# Nanobody recognition of a Devosia DUF6894 protein

The target is a DUF6894 domain-containing protein from Devosia: MIYFFDVRDGDDLSPDDTGIDLPDPAAARLQATLALTEMARDDLPSNGDERKLSIHVRTAEGPQFDVSLDYELQVTSGQTPDQD

The starting nanobody, numbered sequentially along its chain, is: QWQLVESGGGLVQAGGSLRLSCTASGFTVSRRVMGWYRQTAGNEREWVAFIRRSGNTKYADSVEGRFTISRDNAKNTVYLQMNSLKPEDTAVYYCAATLEIAGYILSPHYWGQGTPVTVSS

In silico complex, binder last:
């Protein structure tokens, strides 16, 4: 079955115009997860305090599933300990 | 934030050579499929060359044998060496980054601002 992998970075969507033939949804999930995690490992350490990355996986019949990653770096220096 | 910065464009006589550079920050070029695209006025961007994570390269038929894509991982930089330039090579050249899924190269999700190349006859 042909799966399309749209890459979203915050508000920016990069549609997949071609797609690739994969045997089943589990194969598509694996490929999307590998791609997203490699992008994140490379991009997140140098790129600010917040990032939302996702891959939207669809077929000709429409959306199937999303793989997404929400990253947040919170600075906690200067916060008081728990008041209890 | 990620950034792609192209340089090396300019005016050159037909038959001449130029070397374009693209320096990345915020991600590692050796962990992406890096590519060069070009755009002439009134047309869509057209693919020129890829370099895969493995180092394997591929070229559009119109440039194969004349252009060479390469990278320097220590400088996080990708190059396009353009030889035997023709007036038809006149375009704005863009560096781009994309992902590879199951050997398939997706449409780019990171783009540079472009560097203009003019080849005069």
């Amino acid at each position: 079955m042909i799966y399309f992998f749209d890459v979203r970075d915050g508000d920016d969507l990069s549609p997949d115009d071609t797609g690739i033939d994969l045997p089943d949804p589990a194969a598509a999930r694996l490929q999307a997860t590998l791609a997203l995690t490699e992008m994140a490992r490379d991009d997140l350490p140098s790129n600010g305090d917040e990032r939302k990355l996702s891959i939207h996986v669809r077929t000709a019949e429409g959306p199937q599933f999303d793989v997404s990653l929400d990253y947040e770096l919170q600075v906690t220096s200067g916060q008081t300990p728990d008041q209890d | 934030q990620w950034q792609l910065v192209e340089s090396g464009g300019g005016l050159v006589q037909a038959g001449g050579s130029l070397r374009l550079s693209c320096t990345a920050s915020g991600f590692t070029v050796s962990r992406r499929v890096m590519g060069w695209y070009r755009q002439t006025a009134g047309n869509e961007r057209e693919w020129v060359a890829f370099i895969r994570r493995s180092g394997n390269t591929k070229y559009a038929d119109s440039v194969e044998g004349r252009f060479t894509i390469s990278r320097d991982n220590a400088k996080n930089t990708v190059y396009l060496q353009m030889n035997s330039l023709k007036p038809e090579d006149t375009a704005v050249y863009y560096c781009a980054a994309t992902l590879e899924i199951a050997g398939y190269i997706l449409s780019p999700h990171y783009w540079g601002q472009g560097t203009p190349v003019t080849v005069s006859s």

All structures and binding effects described here come from computation, not measurement.

## Gly26Tyr and Leu99Val

Together, Gly26Tyr in CDR1 and Leu99Val in CDR3 are predicted to weaken binding. In the starting nanobody, which remains the reference, Gly26 makes a backbone hydrogen bond to target Asn47, and Leu99 rests against target Met39. The candidate cannot be placed reliably, and neither mutation can be singled out.

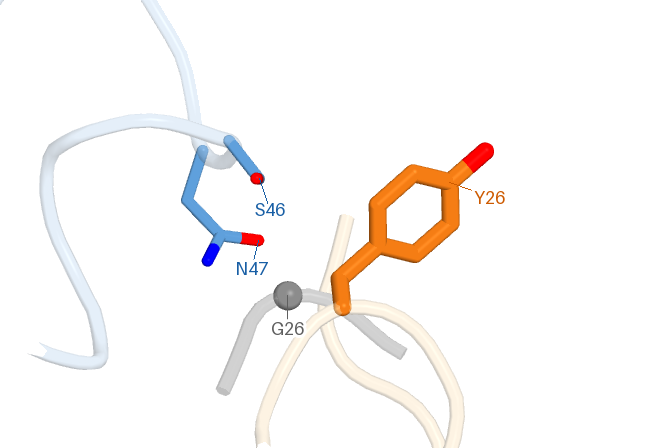
Gly26Tyr is shown near target Ser46 and Asn47, with the old residue gray, the new one orange and the target's residues blue. These views use one predicted model apiece and draw its polar contacts as dashes; the description keeps to bonds found in a majority of the models.

## Phe27His and Arg32His

The CDR1 pair Phe27His and Arg32His ranks lower than the reference. Phe27 only grazes target Asp42 and Asp43, whereas Arg32 forms salt bridges with both. Histidine, shorter and mostly neutral, probably replaces that arginine poorly, though the candidate's binding geometry is uncertain.

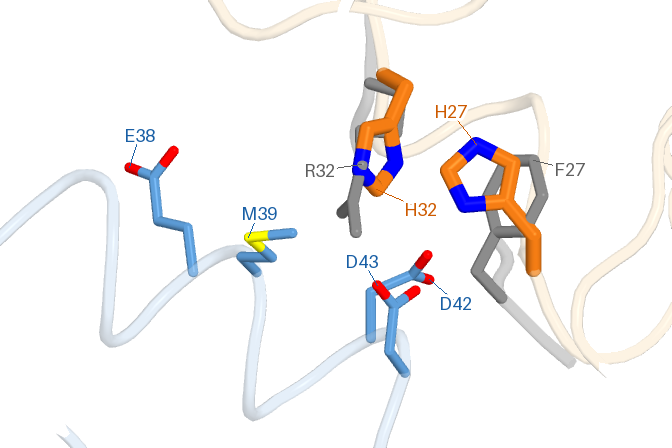
Arg32His and Phe27His appear with target Glu38, Met39, Asp42 and Asp43.

## Ser107Pro

With Ser107Pro in CDR3, the modelled interaction gets stronger. Serine merely brushes target Pro15 and Asp17, while proline packs against target Asp16. Its ring also restricts the backbone, which may steady the loop. This candidate becomes the reference.

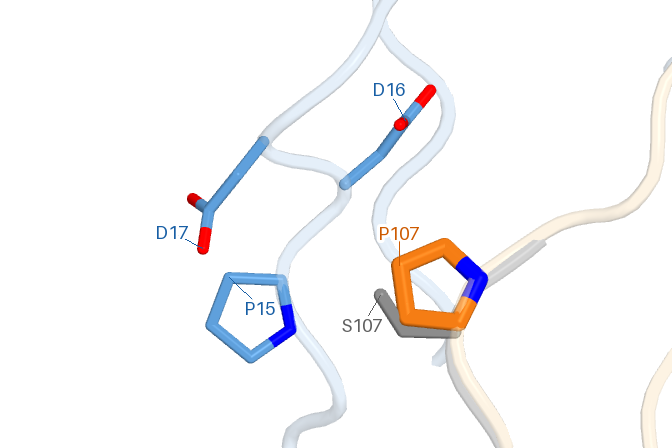
Ser107Pro is shown beside target Pro15, Asp16 and Asp17.

## Leu106Asp

Leu106Asp in CDR3 is predicted to weaken binding greatly. Leucine lies against target Phe5, and aspartate yields no dependable complex. A carboxylate is costly to strip of water, and an aromatic face probably offers little compensation.

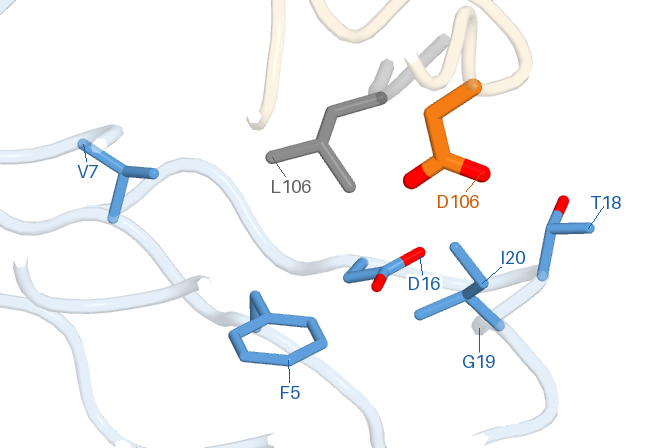
Leu106Asp appears with target Phe5, Val7, Asp16, Thr18, Gly19 and Ile20.

## Arg31Trp

The candidate carrying Arg31Trp in CDR1 ranks lower. Arg31 contacts target Asp42 but sits near the like charge of target Arg41. Tryptophan removes that repulsion and packs against both, while binder Tyr110 gains a hydrogen bond to target Asp9. These apparent gains leave the result unexplained.

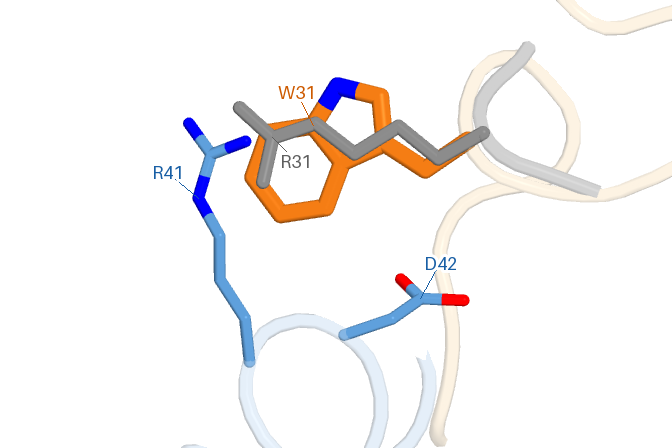
Arg31Trp is drawn with target Arg41 and Asp42.

## Ile101Trp

Ile101Trp in CDR3 makes the modelled interaction much weaker. Isoleucine fits against the target's strand residue Phe5 and helix residues Gln31 and Ala35. Tryptophan may be too bulky for this space, although there is no reliable structure to confirm it.

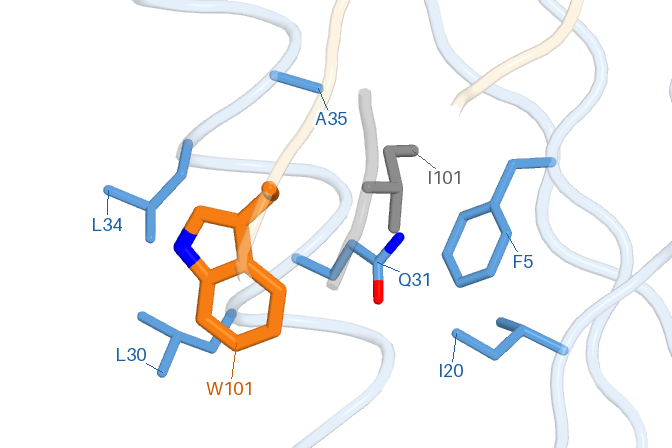
Ile101Trp appears among target Phe5, Ile20, Leu30, Gln31, Leu34 and Ala35.

## Gly26Arg and Thr98Ser

Combining Gly26Arg in CDR1 with Thr98Ser in CDR3 is predicted to strengthen binding greatly. Arg26 keeps the backbone hydrogen bond to target Asn47, packs against target Ser46 and Asn47, and hydrogen-bonds to the Ser46 backbone. Elsewhere, binder Leu99 reaches target Val7, and binder Pro108 gains a backbone hydrogen bond to target Ser14.

Neither residue at position 98 touches the target steadily, but an indirect effect on the loop is possible, so the credit belongs to the pair. Both mutations join the reference.

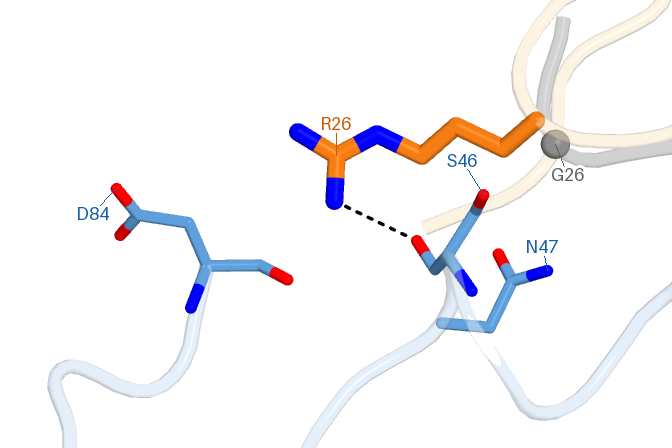
Gly26Arg is shown with target Ser46, Asn47 and Asp84.

## Leu106Ile

Leu106Ile ranks lower than the new reference. The side chain trades contact with target Phe5 for target Asp16, against which binder Tyr104 stops packing. Target Val7 now meets binder His109 instead of Leu99. Because the two isomers are similarly hydrophobic, shape appears to matter here.

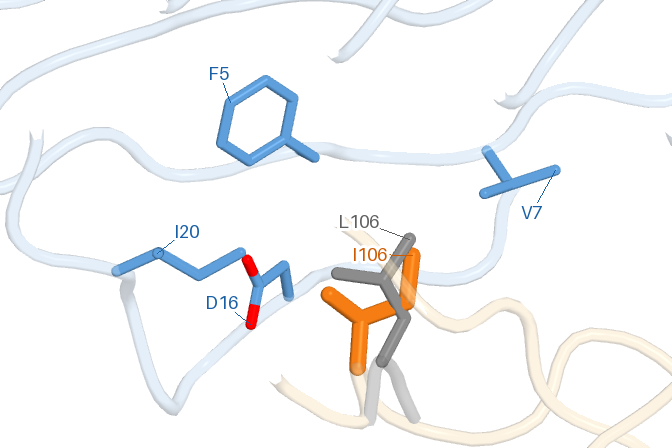
Leu106Ile is drawn with target Phe5, Val7, Asp16 and Ile20.

## Tyr104Asn

Predicted binding weakens sharply with Tyr104Asn in CDR3. Tyrosine spreads across target Asp16, Thr18, Gly19 and Ile20, hydrogen-bonding to Asp16 and the Gly19 backbone. Asparagine retains only the Ile20 contact, and binder Leu99 loses target Val7. A small amide seems unable to replace the ring's breadth and reach.

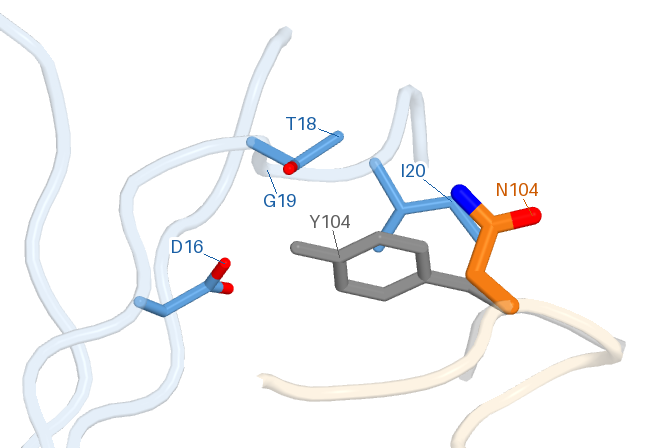
Tyr104Asn appears beside target Asp16, Thr18, Gly19 and Ile20.

## Leu99Ile

The Leu99Ile candidate ranks far lower. Leucine packs against target Val7 and Met39, but isoleucine only skims target Ala35 and Met39. Hydrogen bonds from binder Tyr104 to target Gly19 and binder Pro108 to target Ser14 also disappear. Moving the branch nearer the backbone may unsettle much of CDR3.

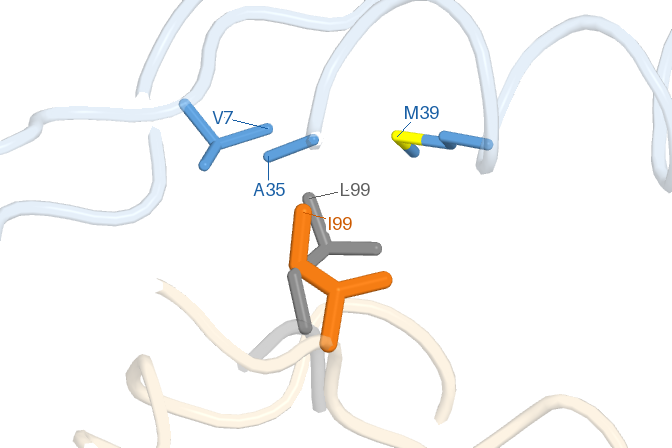
Leu99Ile is shown with target Val7, Ala35 and Met39.

## Arg32Tyr

With Arg32Tyr, the modelled interaction gets far weaker. Arginine lies along target Met39 and pairs with Asp42 and Asp43 on the same helix. No trustworthy arrangement emerges for tyrosine, but losing the positive charge opposite these acids is a likely cause.

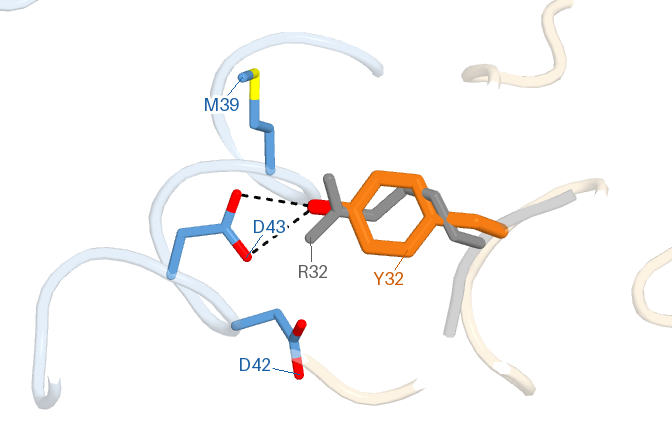
Arg32Tyr is drawn beside target Met39, Asp42 and Asp43.

## Pro107Ser

The reversion Pro107Ser is predicted to weaken binding. Serine exchanges proline's packing against target Asp16 for a hydrogen bond to the target Pro15 backbone. Although binder Ile101 gains contact with target Ile20, binder Tyr104 loses its hold on Asp16 and its hydrogen bond to target Gly19. Proline may therefore help position its neighbours.

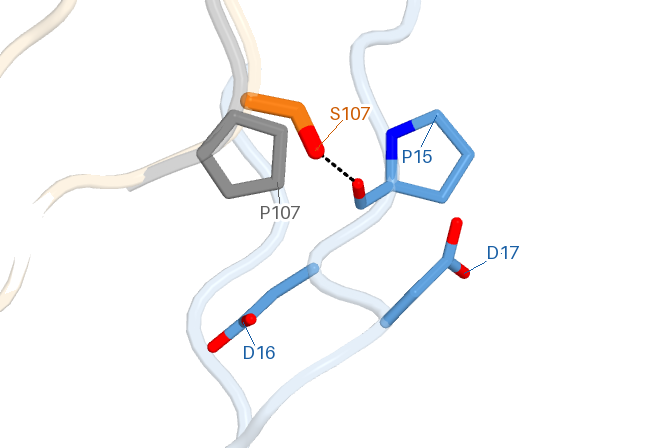
Pro107Ser appears with target Pro15, Asp16 and Asp17.

## Arg32Asn and Leu106Val

Arg32Asn combined with Leu106Val ranks far below the reference. Asparagine offers a hydrogen bond to target Asp42 in place of the salt bridges, and the shorter valine scarcely reaches target Phe5, Val7 and Asp16. Binder Ala102 picks up target Ile20, but binder Tyr104 loses its hydrogen bond to target Gly19. Either mutation, or both, could be responsible.

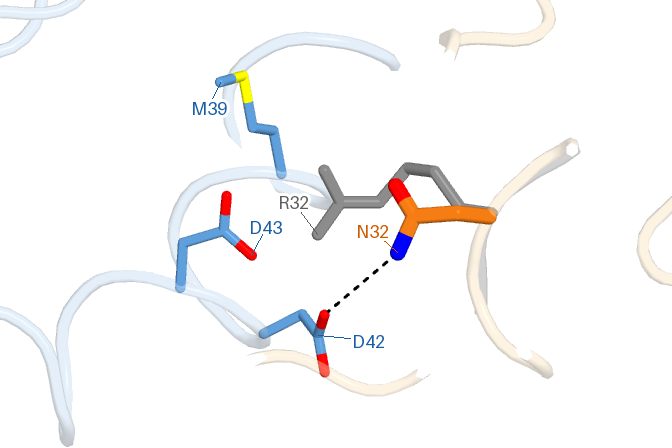
Arg32Asn is shown near target Met39, Asp42 and Asp43.

## Arg26Gly and Tyr104Ser

Arg26Gly and Tyr104Ser together make the modelled interaction weaker. Glycine keeps only the backbone hydrogen bond to target Asn47, and serine only the contact with target Ile20. Binder Gln1 adds a backbone hydrogen bond to Asn47 and binder Ile101 reaches Ile20, which may offset some of the loss.

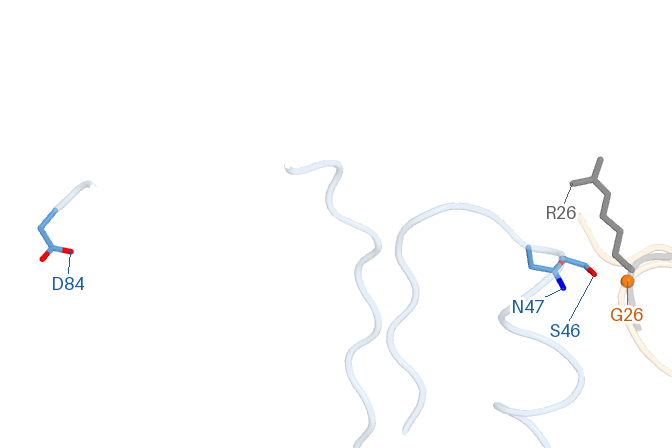
Arg26Gly is drawn with target Ser46, Asn47 and Asp84.

## Arg26Lys and Tyr110Arg

Pairing Arg26Lys with Tyr110Arg in CDR3 is predicted to weaken binding. Lysine holds target Asn47 but not Ser46. Tyr110 packs against target Met39 and Asp43 and hydrogen-bonds to target Asp43 and Arg51. Its replacement forms salt bridges with target Asp9 and Asp43, but brings a positive charge close to Arg51.

Binder Pro108 and His109 also lose target Ser14 and Met39, respectively. The new salt bridges apparently do not outweigh these combined costs.

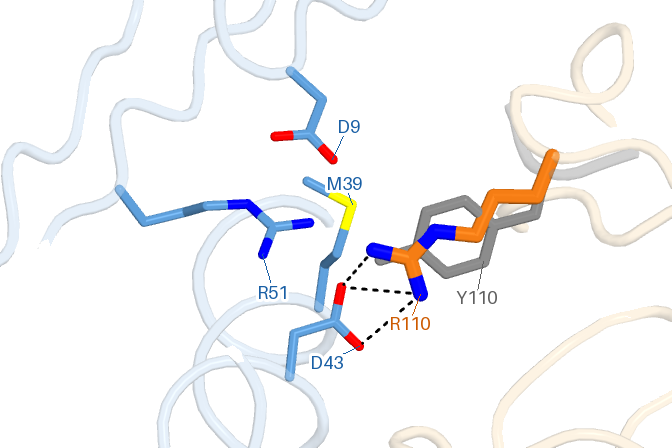
Tyr110Arg appears among target Asp9, Met39, Asp43 and Arg51.

## Phe27Arg

The candidate with Phe27Arg ranks much lower. Phenylalanine has only glancing contact with target Asp42 and Asp43, and arginine finds no lasting partner. Binder Trp2 loses its backbone hydrogen bond to target Asn47, and binder Arg26 releases target Ser46. Phe27 probably supports the shape of CDR1 from within.

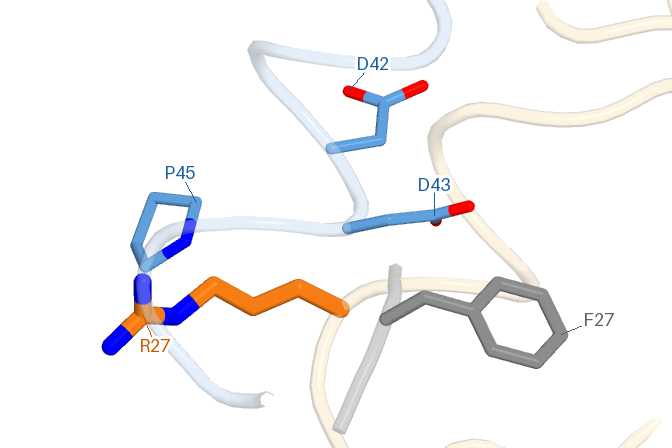
Phe27Arg is shown with target Asp42, Asp43 and Pro45.

## Gly26Arg, Thr98Ser and Ser107Pro together

The best design carries Gly26Arg, Thr98Ser and Ser107Pro. It ranks far higher than the starting nanobody, and its interface is predicted with moderate confidence.

Its sequence is: QWQLVESGGGLVQAGGSLRLSCTASRFTVSRRVMGWYRQTAGNEREWVAFIRRSGNTKYADSVEGRFTISRDNAKNTVYLQMNSLKPEDTAVYYCAASLEIAGYILPPHYWGQGTPVTVSS

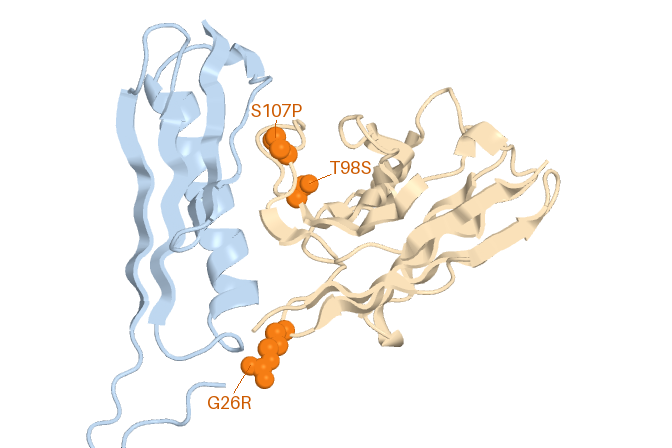
The final complex shows the target in pale blue and the binder in pale orange, with side chains that differ from the start as orange spheres.

## What this target wants from a binder

In the binder's CDR1, the predictions favor arginine at position 32, facing target Asp42 and Asp43, and phenylalanine at 27, probably as internal support. They also favor Arg26 against target Ser46 and Asn47, a gain seen in company with binder Ser98.

In CDR3, they favor precisely shaped hydrophobic side chains: Leu99 against target Val7 and Met39, and Ile101 and Leu106 against target Phe5. Binder Tyr104 supplies a broad ring and hydrogen bonding along the target stretch from Asp16 to Ile20, apparently helped by binder Pro107. Binder Tyr110 likewise combines packing with hydrogen bonds, though its contribution is not isolated.

The changes to avoid in the binder are neutral replacements at 32, altered branching at 99 or 106, tryptophan at 31 or 101, a small side chain at 104, and charge at 27 or 106. In these models, a new contact must be weighed against what the rest of the loop gives up.